# Designing a minibinder for a Sphingomonas response regulator

Target, a response regulator from Sphingomonas: MDDGAGQRGLSESGRILIVEDDYFIAHDLANGFEKAGIRIIGPVPSLSQALAILEQHRIDGAVLDINLDGEKVYEVADALMARGVPVVFVTGYERPSIPSRYDGVPLCLKPIEVSRVIEALGRPE

Starting binder: SPRRELIRRFLEYNFMALPEAERRRARRQIRPFLGLVRGFSDARLDEILAVFAANGRAAFREIIAQ

Backbone model:
Amino acid sequence: MDDGAGQRGLSESGRILIVEDDYFIAHDLANGFEKAGIRIIGPVPSLSQALAILEQHRIDGAVLDINLDGEKVYEVADALMARGVPVVFVTGYERPSIPSRYDGVPLCLKPIEVSRVIEALGRPE
Amino acid sequence: SPRRELIRRFLEYNFMALPEAERRRARRQIRPFLGLVRGFSDARLDEILAVFAANGRAAFREIIAQ
């Protein structure tokens, strides 16, 4: 079983999935999480790889680039939310039009500040 | 070479995102590109990495479209 539910178990043993197609952005973000003591699954460049990871790994939070080319970010978001996994969307544009079922999902603008993403995932401090 | 390693990692990351049907053709373009990179100076490699950082997947797409 998991976990530190109410306050989030992101501090040392949390596993965060990163889905971002830009190699340098993905690895800068992953390095930032690791420096904060948070474990990263991936990063992965595609939503199909993210779905495969969800079948094989326990995920305690996810960062999804909603501007990923050629795939449905919302399929991954729905799968995560069905599992009770916190999600943060990131985007390189001003607030895009997003289906209303995601109104409770935090949205962060690029360039990404790791501390803001951790805060959005509900990490206690 | 750390620069060549970064180029290889960039290419591998973007290759992972390709549909299976496109991968054989992409390998045929990546392999000669990596061959050329072996001969480049550090200054030329830095120029390539800057293009990769600025353009991301679009730069990858140009390599595999040749």
């Amino acid at each position: 079983m998991d976990d530190g539910a109410g306050q989030r178990g992101l501090s040392e043993s949390g596993r965060i999935l990163i889905v971002e197609d830009d190699y340098f952005i993905a690895h800068d973000l992953a390095n930032g999480f690791e420096k904060a003591g948070i474990r990263i699954i991936g990063p992965v460049p595609s939503l199909s790889q993210a779905l495969a990871i969800l079948e094989q790994h326990r995920i305690d939070g996810a960062v999804l680039d909603i501007n990923l080319d050629g795939e449905k970010v919302y399929e991954v978001a729905d799968a995560l939310m069905a599992r009770g996994v916190p999600v943060v969307f990131v985007t390189g544009y001003e607030r895009p039009s997003i289906p209303s079922r995601y109104d409770g999902v935090p949205l962060c603008l690029k360039p990404i500040e790791v501390s803001r993403v951790i805060e959005a995932l509900g990490r206690p401090e | 070479s750390p620069r060549r390693e970064l180029i290889r990692r960039f290419l591998e990351y973007n290759f992972m995102a390709l549909p299976e049907a496109e991968r054989r053709r992409a390998r045929r373009q990546i392999r000669p590109f990596l061959g050329l990179v072996r001969g480049f100076s550090d200054a030329r490699l830095d120029e390539i990495l800057a293009v990769f950082a600025a353009n991301g997947r679009a730069a990858f797409r140009e390599i595999i479209a040749q």

All structures and binding outcomes here are computed predictions, not measurements.

## Trial 1

What does F52L, in helix 3 of the starting binder, do to predicted binding?

Result: Predicted binding is about the same, so the starting design remains the current lead. Phenylalanine and leucine both rest against the target's F24, suggesting that this hydrophobic contact does not require an aromatic ring from the binder.

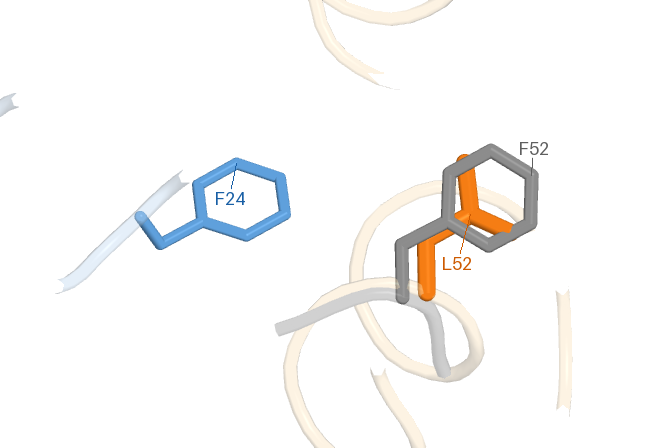
F52L beside target F24, with the old side chain in gray, the new one in orange and the target residue in blue. Dashes in these pictures mark polar contacts in a single prediction; a bond that most other predictions lack is treated as absent in the text.

## Trial 2

How does the binder fare with A17H in helix 1 and F52W in helix 3?

Result: It is predicted to bind much more weakly, and neither change is kept. In the current lead, A17 meets target P45 and F52 meets target F24. Both replacements are larger and may crowd these spots, but the variant cannot be placed reliably, and neither change can be singled out.

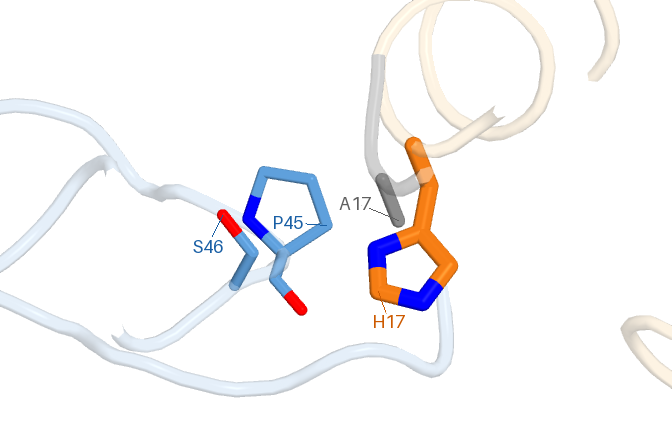
A17H near target P45 and S46.

## Trial 3

What happens when F10V and Y13V replace two aromatic residues in the binder's helix 1?

Result: Far weaker binding is predicted, so the current lead stands. Its F10 lies against target Y23 and F24. Its Y13 hydrogen-bonds to the backbone of target E20 and V44 while touching D21, Y23, A26, H27, P43, V44 and P45. The variant has no dependable binding position. Valine lacks both the reach of a ring and tyrosine's hydroxyl, a plausible explanation, though the two changes are not separated here.

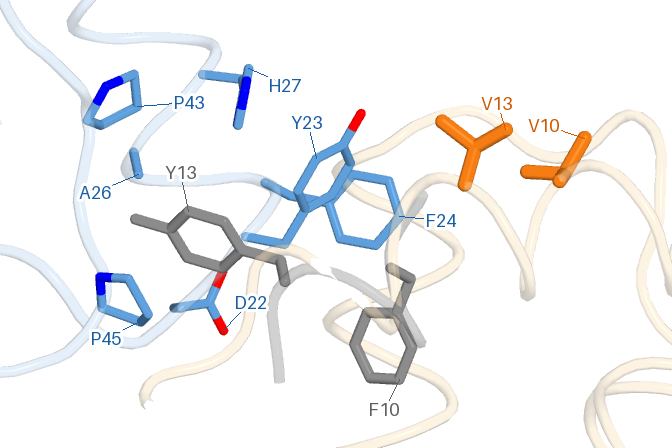
Y13V and F10V, overlaid on the earlier design's pose, with target D22, Y23, F24, A26, H27, P43 and P45.

## Trial 4

What is the effect of Y13P alone?

Result: The variant is predicted to bind much more weakly and is dropped. Its placement is uncertain, but proline cannot reproduce tyrosine's side-chain hydrogen bonding to the target loops at E20 and V44. Lacking a backbone amide hydrogen, it may also distort the binder's helix 1.

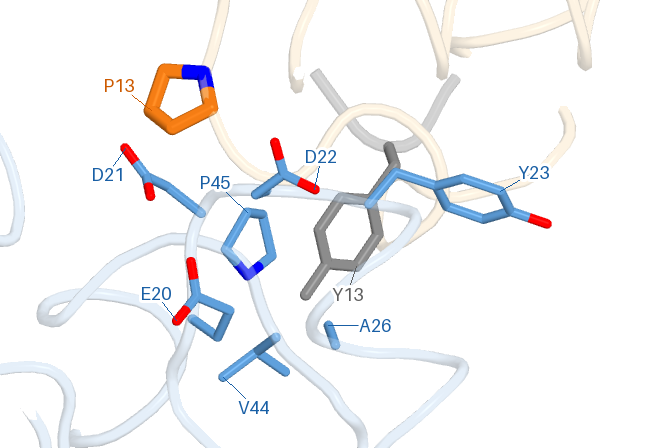
Y13P, overlaid on the earlier design's pose, with target E20, D21, D22, Y23, A26, V44 and P45.

## Trial 5

How do R9Y and F52A perform together?

Result: The pair gives far weaker predicted binding and is not carried forward. Binder R9 originally leans on target Y23, and F52 on target F24, whereas no trustworthy arrangement emerges for the variant. A rigid ring at position 9 might fit poorly, or alanine might leave F24 uncovered, or both.

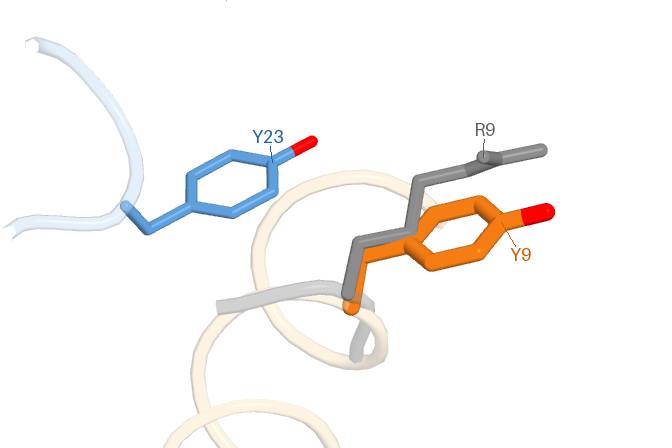
R9Y, overlaid on the earlier design's pose, beside target Y23.

## Trial 6

What follows from R57K in the binder's helix 4?

Result: The variant is predicted to bind about as tightly as the current lead, which keeps R57. Either residue forms a salt bridge with D21 in a target loop, so the positive charge appears to matter more than the group carrying it.

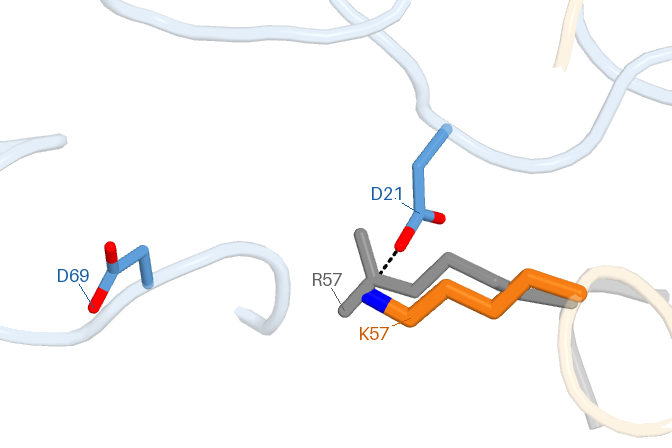
R57K with target D21 and D69.

## Trial 7

How does A17P in helix 1 affect the binder?

Result: It is predicted to bind far more weakly, so alanine stays. A17 sets its methyl group against target P45, while the proline variant cannot be positioned with confidence. Proline may disrupt the helical backbone that presents the binder's nearby Y13 and M16.

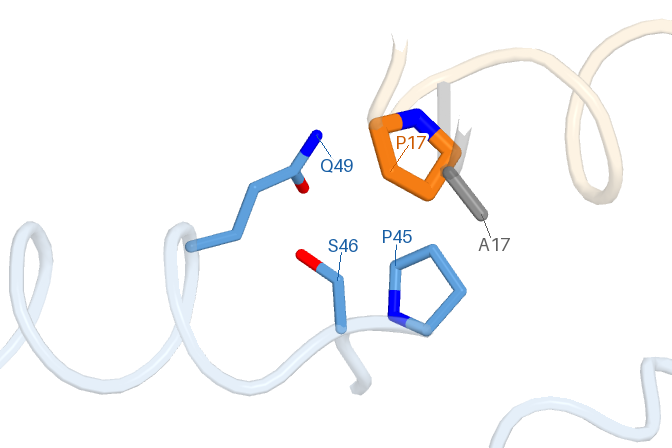
A17P near target P45, S46 and Q49.

## Trial 8

What does R9I do on its own?

Result: Predicted binding weakens sharply, and the change is discarded. Arginine lies along target Y23, but the variant's contacts are unresolved. Isoleucine branches close to the backbone and may crowd a spot where flexible arginine can bend away.

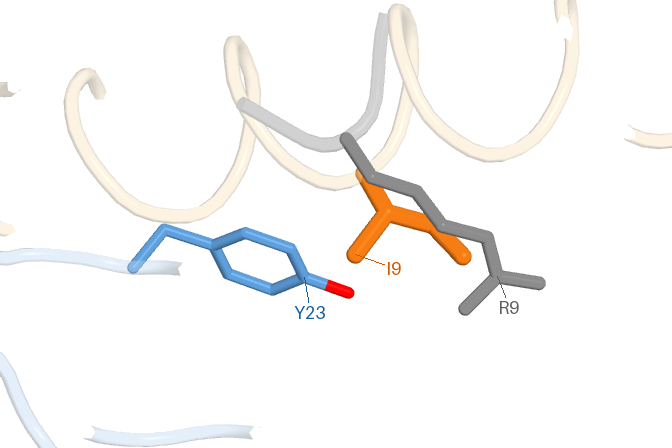
R9I beside target Y23.

## Trial 9

What happens when M16H in helix 1 accompanies R57K?

Result: This binder is predicted to bind more weakly, leaving the current lead in place. M16 nestles against target P45 and Q49, and its backbone hydrogen-bonds to Q49. Histidine retains only that hydrogen bond. Since K57 preserves the salt bridge to target D21 and is neutral alone, lost packing at position 16 is the likelier cause.

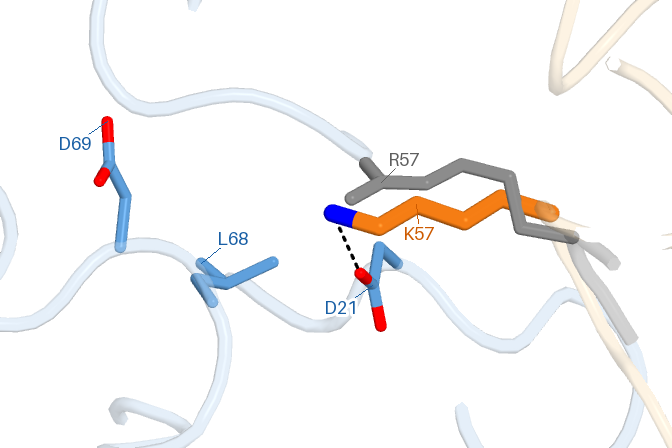
R57K with target D21, L68 and D69.

## Trial 10

How does the binder respond to L6H in helix 1?

Result: It is predicted to bind more tightly and becomes the current lead. Leucine only grazes target Y23, whereas histidine hydrogen-bonds to it and rests against target H27. A polar ring seems well suited to these two polar aromatic neighbors. Elsewhere, binder Y13 gains contact with target D22, and binder L49 with target F24.

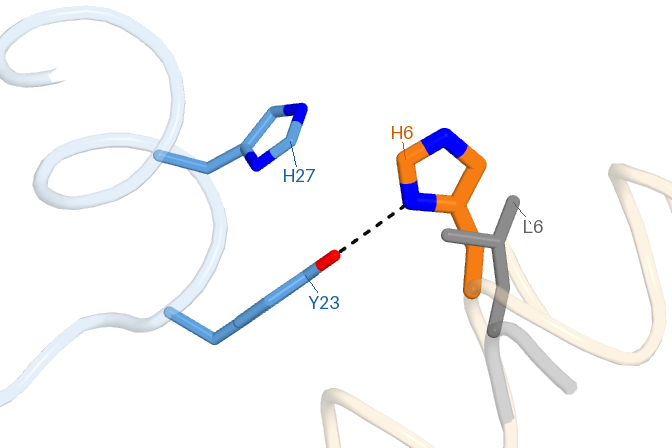
L6H with target Y23 and H27.

## Trial 11

With H6 in place, what does A17M do?

Result: Weaker binding is predicted, and A17 is retained. Both side chains touch target P45, so the contacts alone do not explain the loss. Together with the histidine and proline variants, this suggests that a small, helix-friendly residue suits the position.

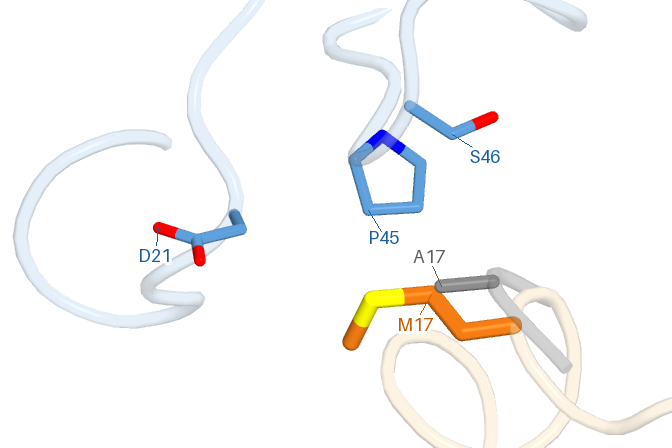
A17M near target D21, P45 and S46.

## Trial 12

What comes of combining H6M with F52I?

Result: The combination is predicted to bind much more weakly and is set aside. In the current lead, H6 engages target Y23 and H27, and F52 covers target F24. The variant yields no reliable complex. Methionine would probably forfeit the hydrogen bond to Y23, and isoleucine may fit F24 less well than phenylalanine or leucine, but their separate effects are unknown.

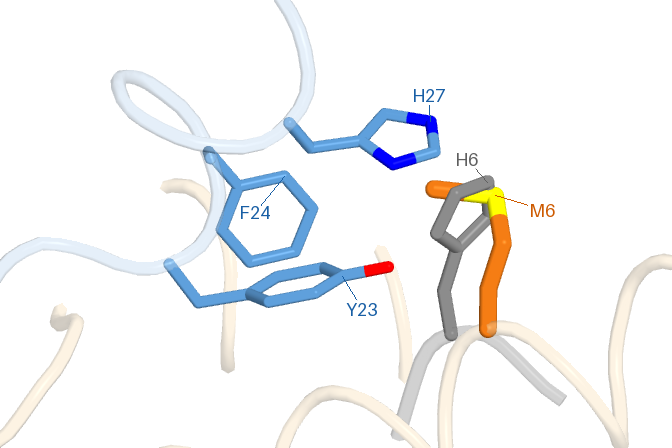
H6M with target Y23, F24 and H27.

## Trial 13

How does M16F compare with the current lead?

Result: It is predicted to bind more weakly, so methionine stays. Like histidine, phenylalanine keeps the backbone hydrogen bond to target Q49 but loses the snug contact with P45 and Q49. A flexible chain apparently follows this surface better than either ring.

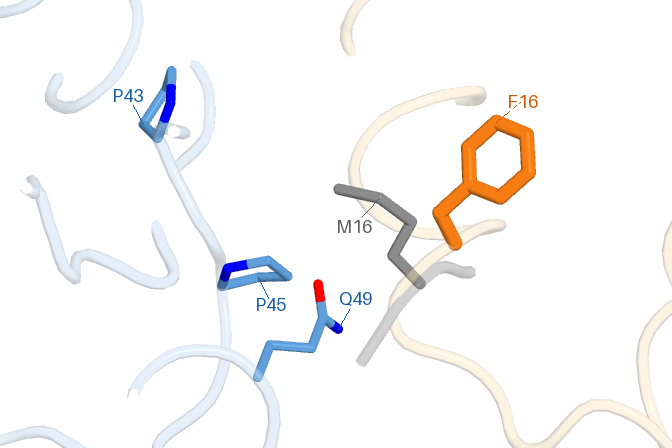
M16F near target P43, P45 and Q49.

## Trial 14

What is the joint effect of G35R in helix 2 and A53K in helix 3?

Result: Tighter binding is predicted, and both changes enter the current lead. Binder position 35 makes no consistent target contact as either residue, while position 53 touches target F24 as both. Lysine's long hydrocarbon stem may cover that ring better, and replacing glycine may steady helix 2, but neither change can be credited individually.

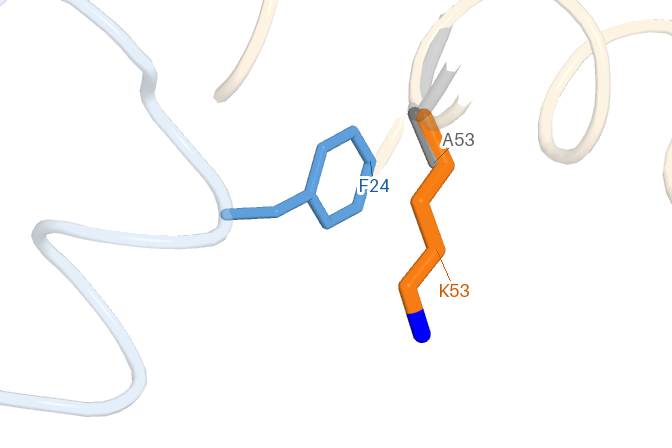
A53K beside target F24.

## Trial 15

What happens with Y13I in the binder's helix 1?

Result: The variant is predicted to bind far more weakly, and tyrosine is kept. Y13 spans target D21, D22, Y23, A26 and P43 through P45, with hydrogen bonds to the E20 and V44 backbone. The isoleucine variant has no well-defined placement. As with valine and proline, a nonpolar side chain seems a poor substitute for a ring tipped with a hydroxyl.

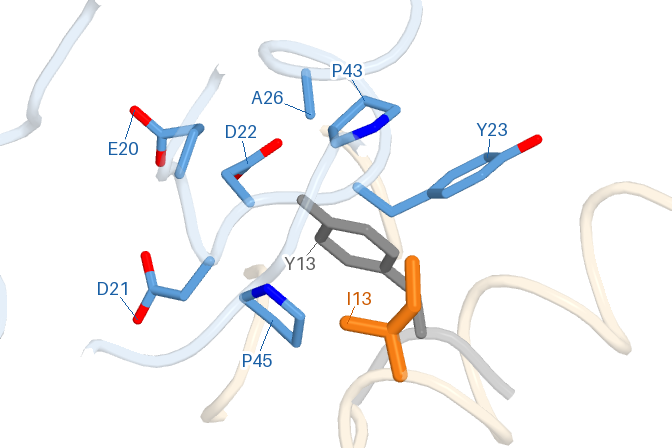
Y13I with target E20, D21, D22, Y23, A26, P43 and P45.

## Trial 16

Where does R9G leave predicted binding?

Result: The binder is predicted to bind more tightly, and G9 joins the current lead. Arginine lies against target Y23, which glycine scarcely brushes, so the contacts do not account for the gain. Removing the side chain may ease crowding near Y23, an inference consistent with the isoleucine and tyrosine variants.

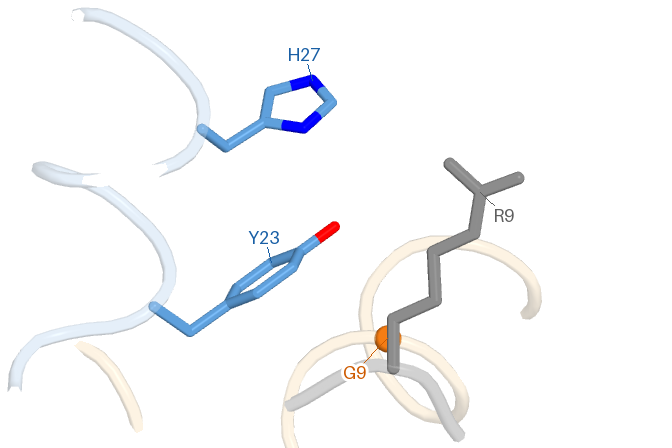
R9G near target Y23 and H27.

## Trial 17

What does the charge reversal R44E in helix 3 do?

Result: Predicted binding is essentially unchanged, and the current lead keeps R44. Neither residue has a lasting contact with the target, which may explain the tolerance. Binder H6 picks up a contact with target F24 without evident benefit.

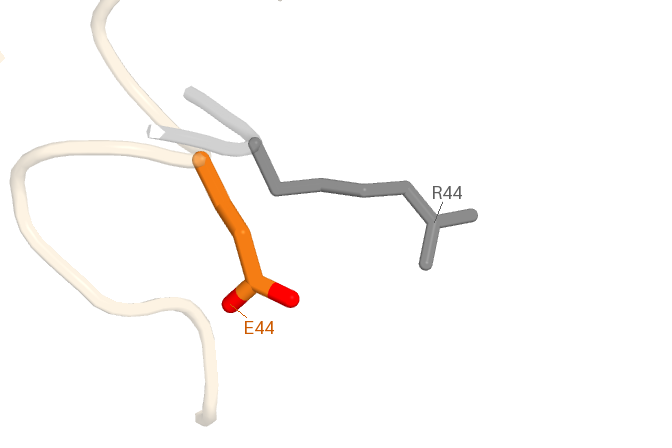
R44E, with no target residue close enough to be drawn.

## The final design and what the target favors

The best design carries L6H, R9G, G35R and A53K. It is predicted to bind much more tightly than the starting binder, and its interface is modelled with confidence.

Final binder: SPRREHIRGFLEYNFMALPEAERRRARRQIRPFLRLVRGFSDARLDEILAVFKANGRAAFREIIAQ

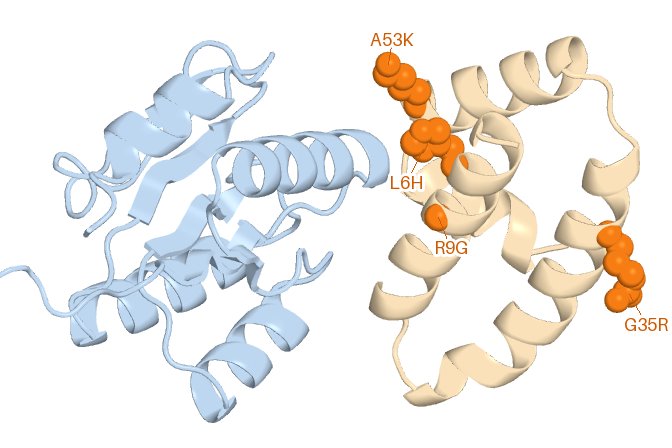
The whole final complex, with the target in pale blue, the binder in pale orange and side chains that differ from the start as orange spheres.

The predictions favor an interface centered on the binder's helix 1, with tyrosine at position 13 bridging the target backbone at E20 and V44. Around it, they favor a hydrogen-bonding histidine at 6 for target Y23 and H27, glycine at 9, flexible methionine at 16 for target P45 and Q49, and small alanine at 17 against P45.

Target F24 is surrounded by the binder's F10, L49, F52 and K53, which suggests a need for hydrocarbon surface there. Leucine serves about as well at 52, and K53 is supported only in combination with R35. Opposite target D21, either arginine or lysine supplies a positive charge at binder position 57.

In the binder, the predictions argue against trading Y13 for an aliphatic residue, placing proline in the contact helix, adding rings at 16, enlarging 17 or putting stiff, bulky side chains at 9.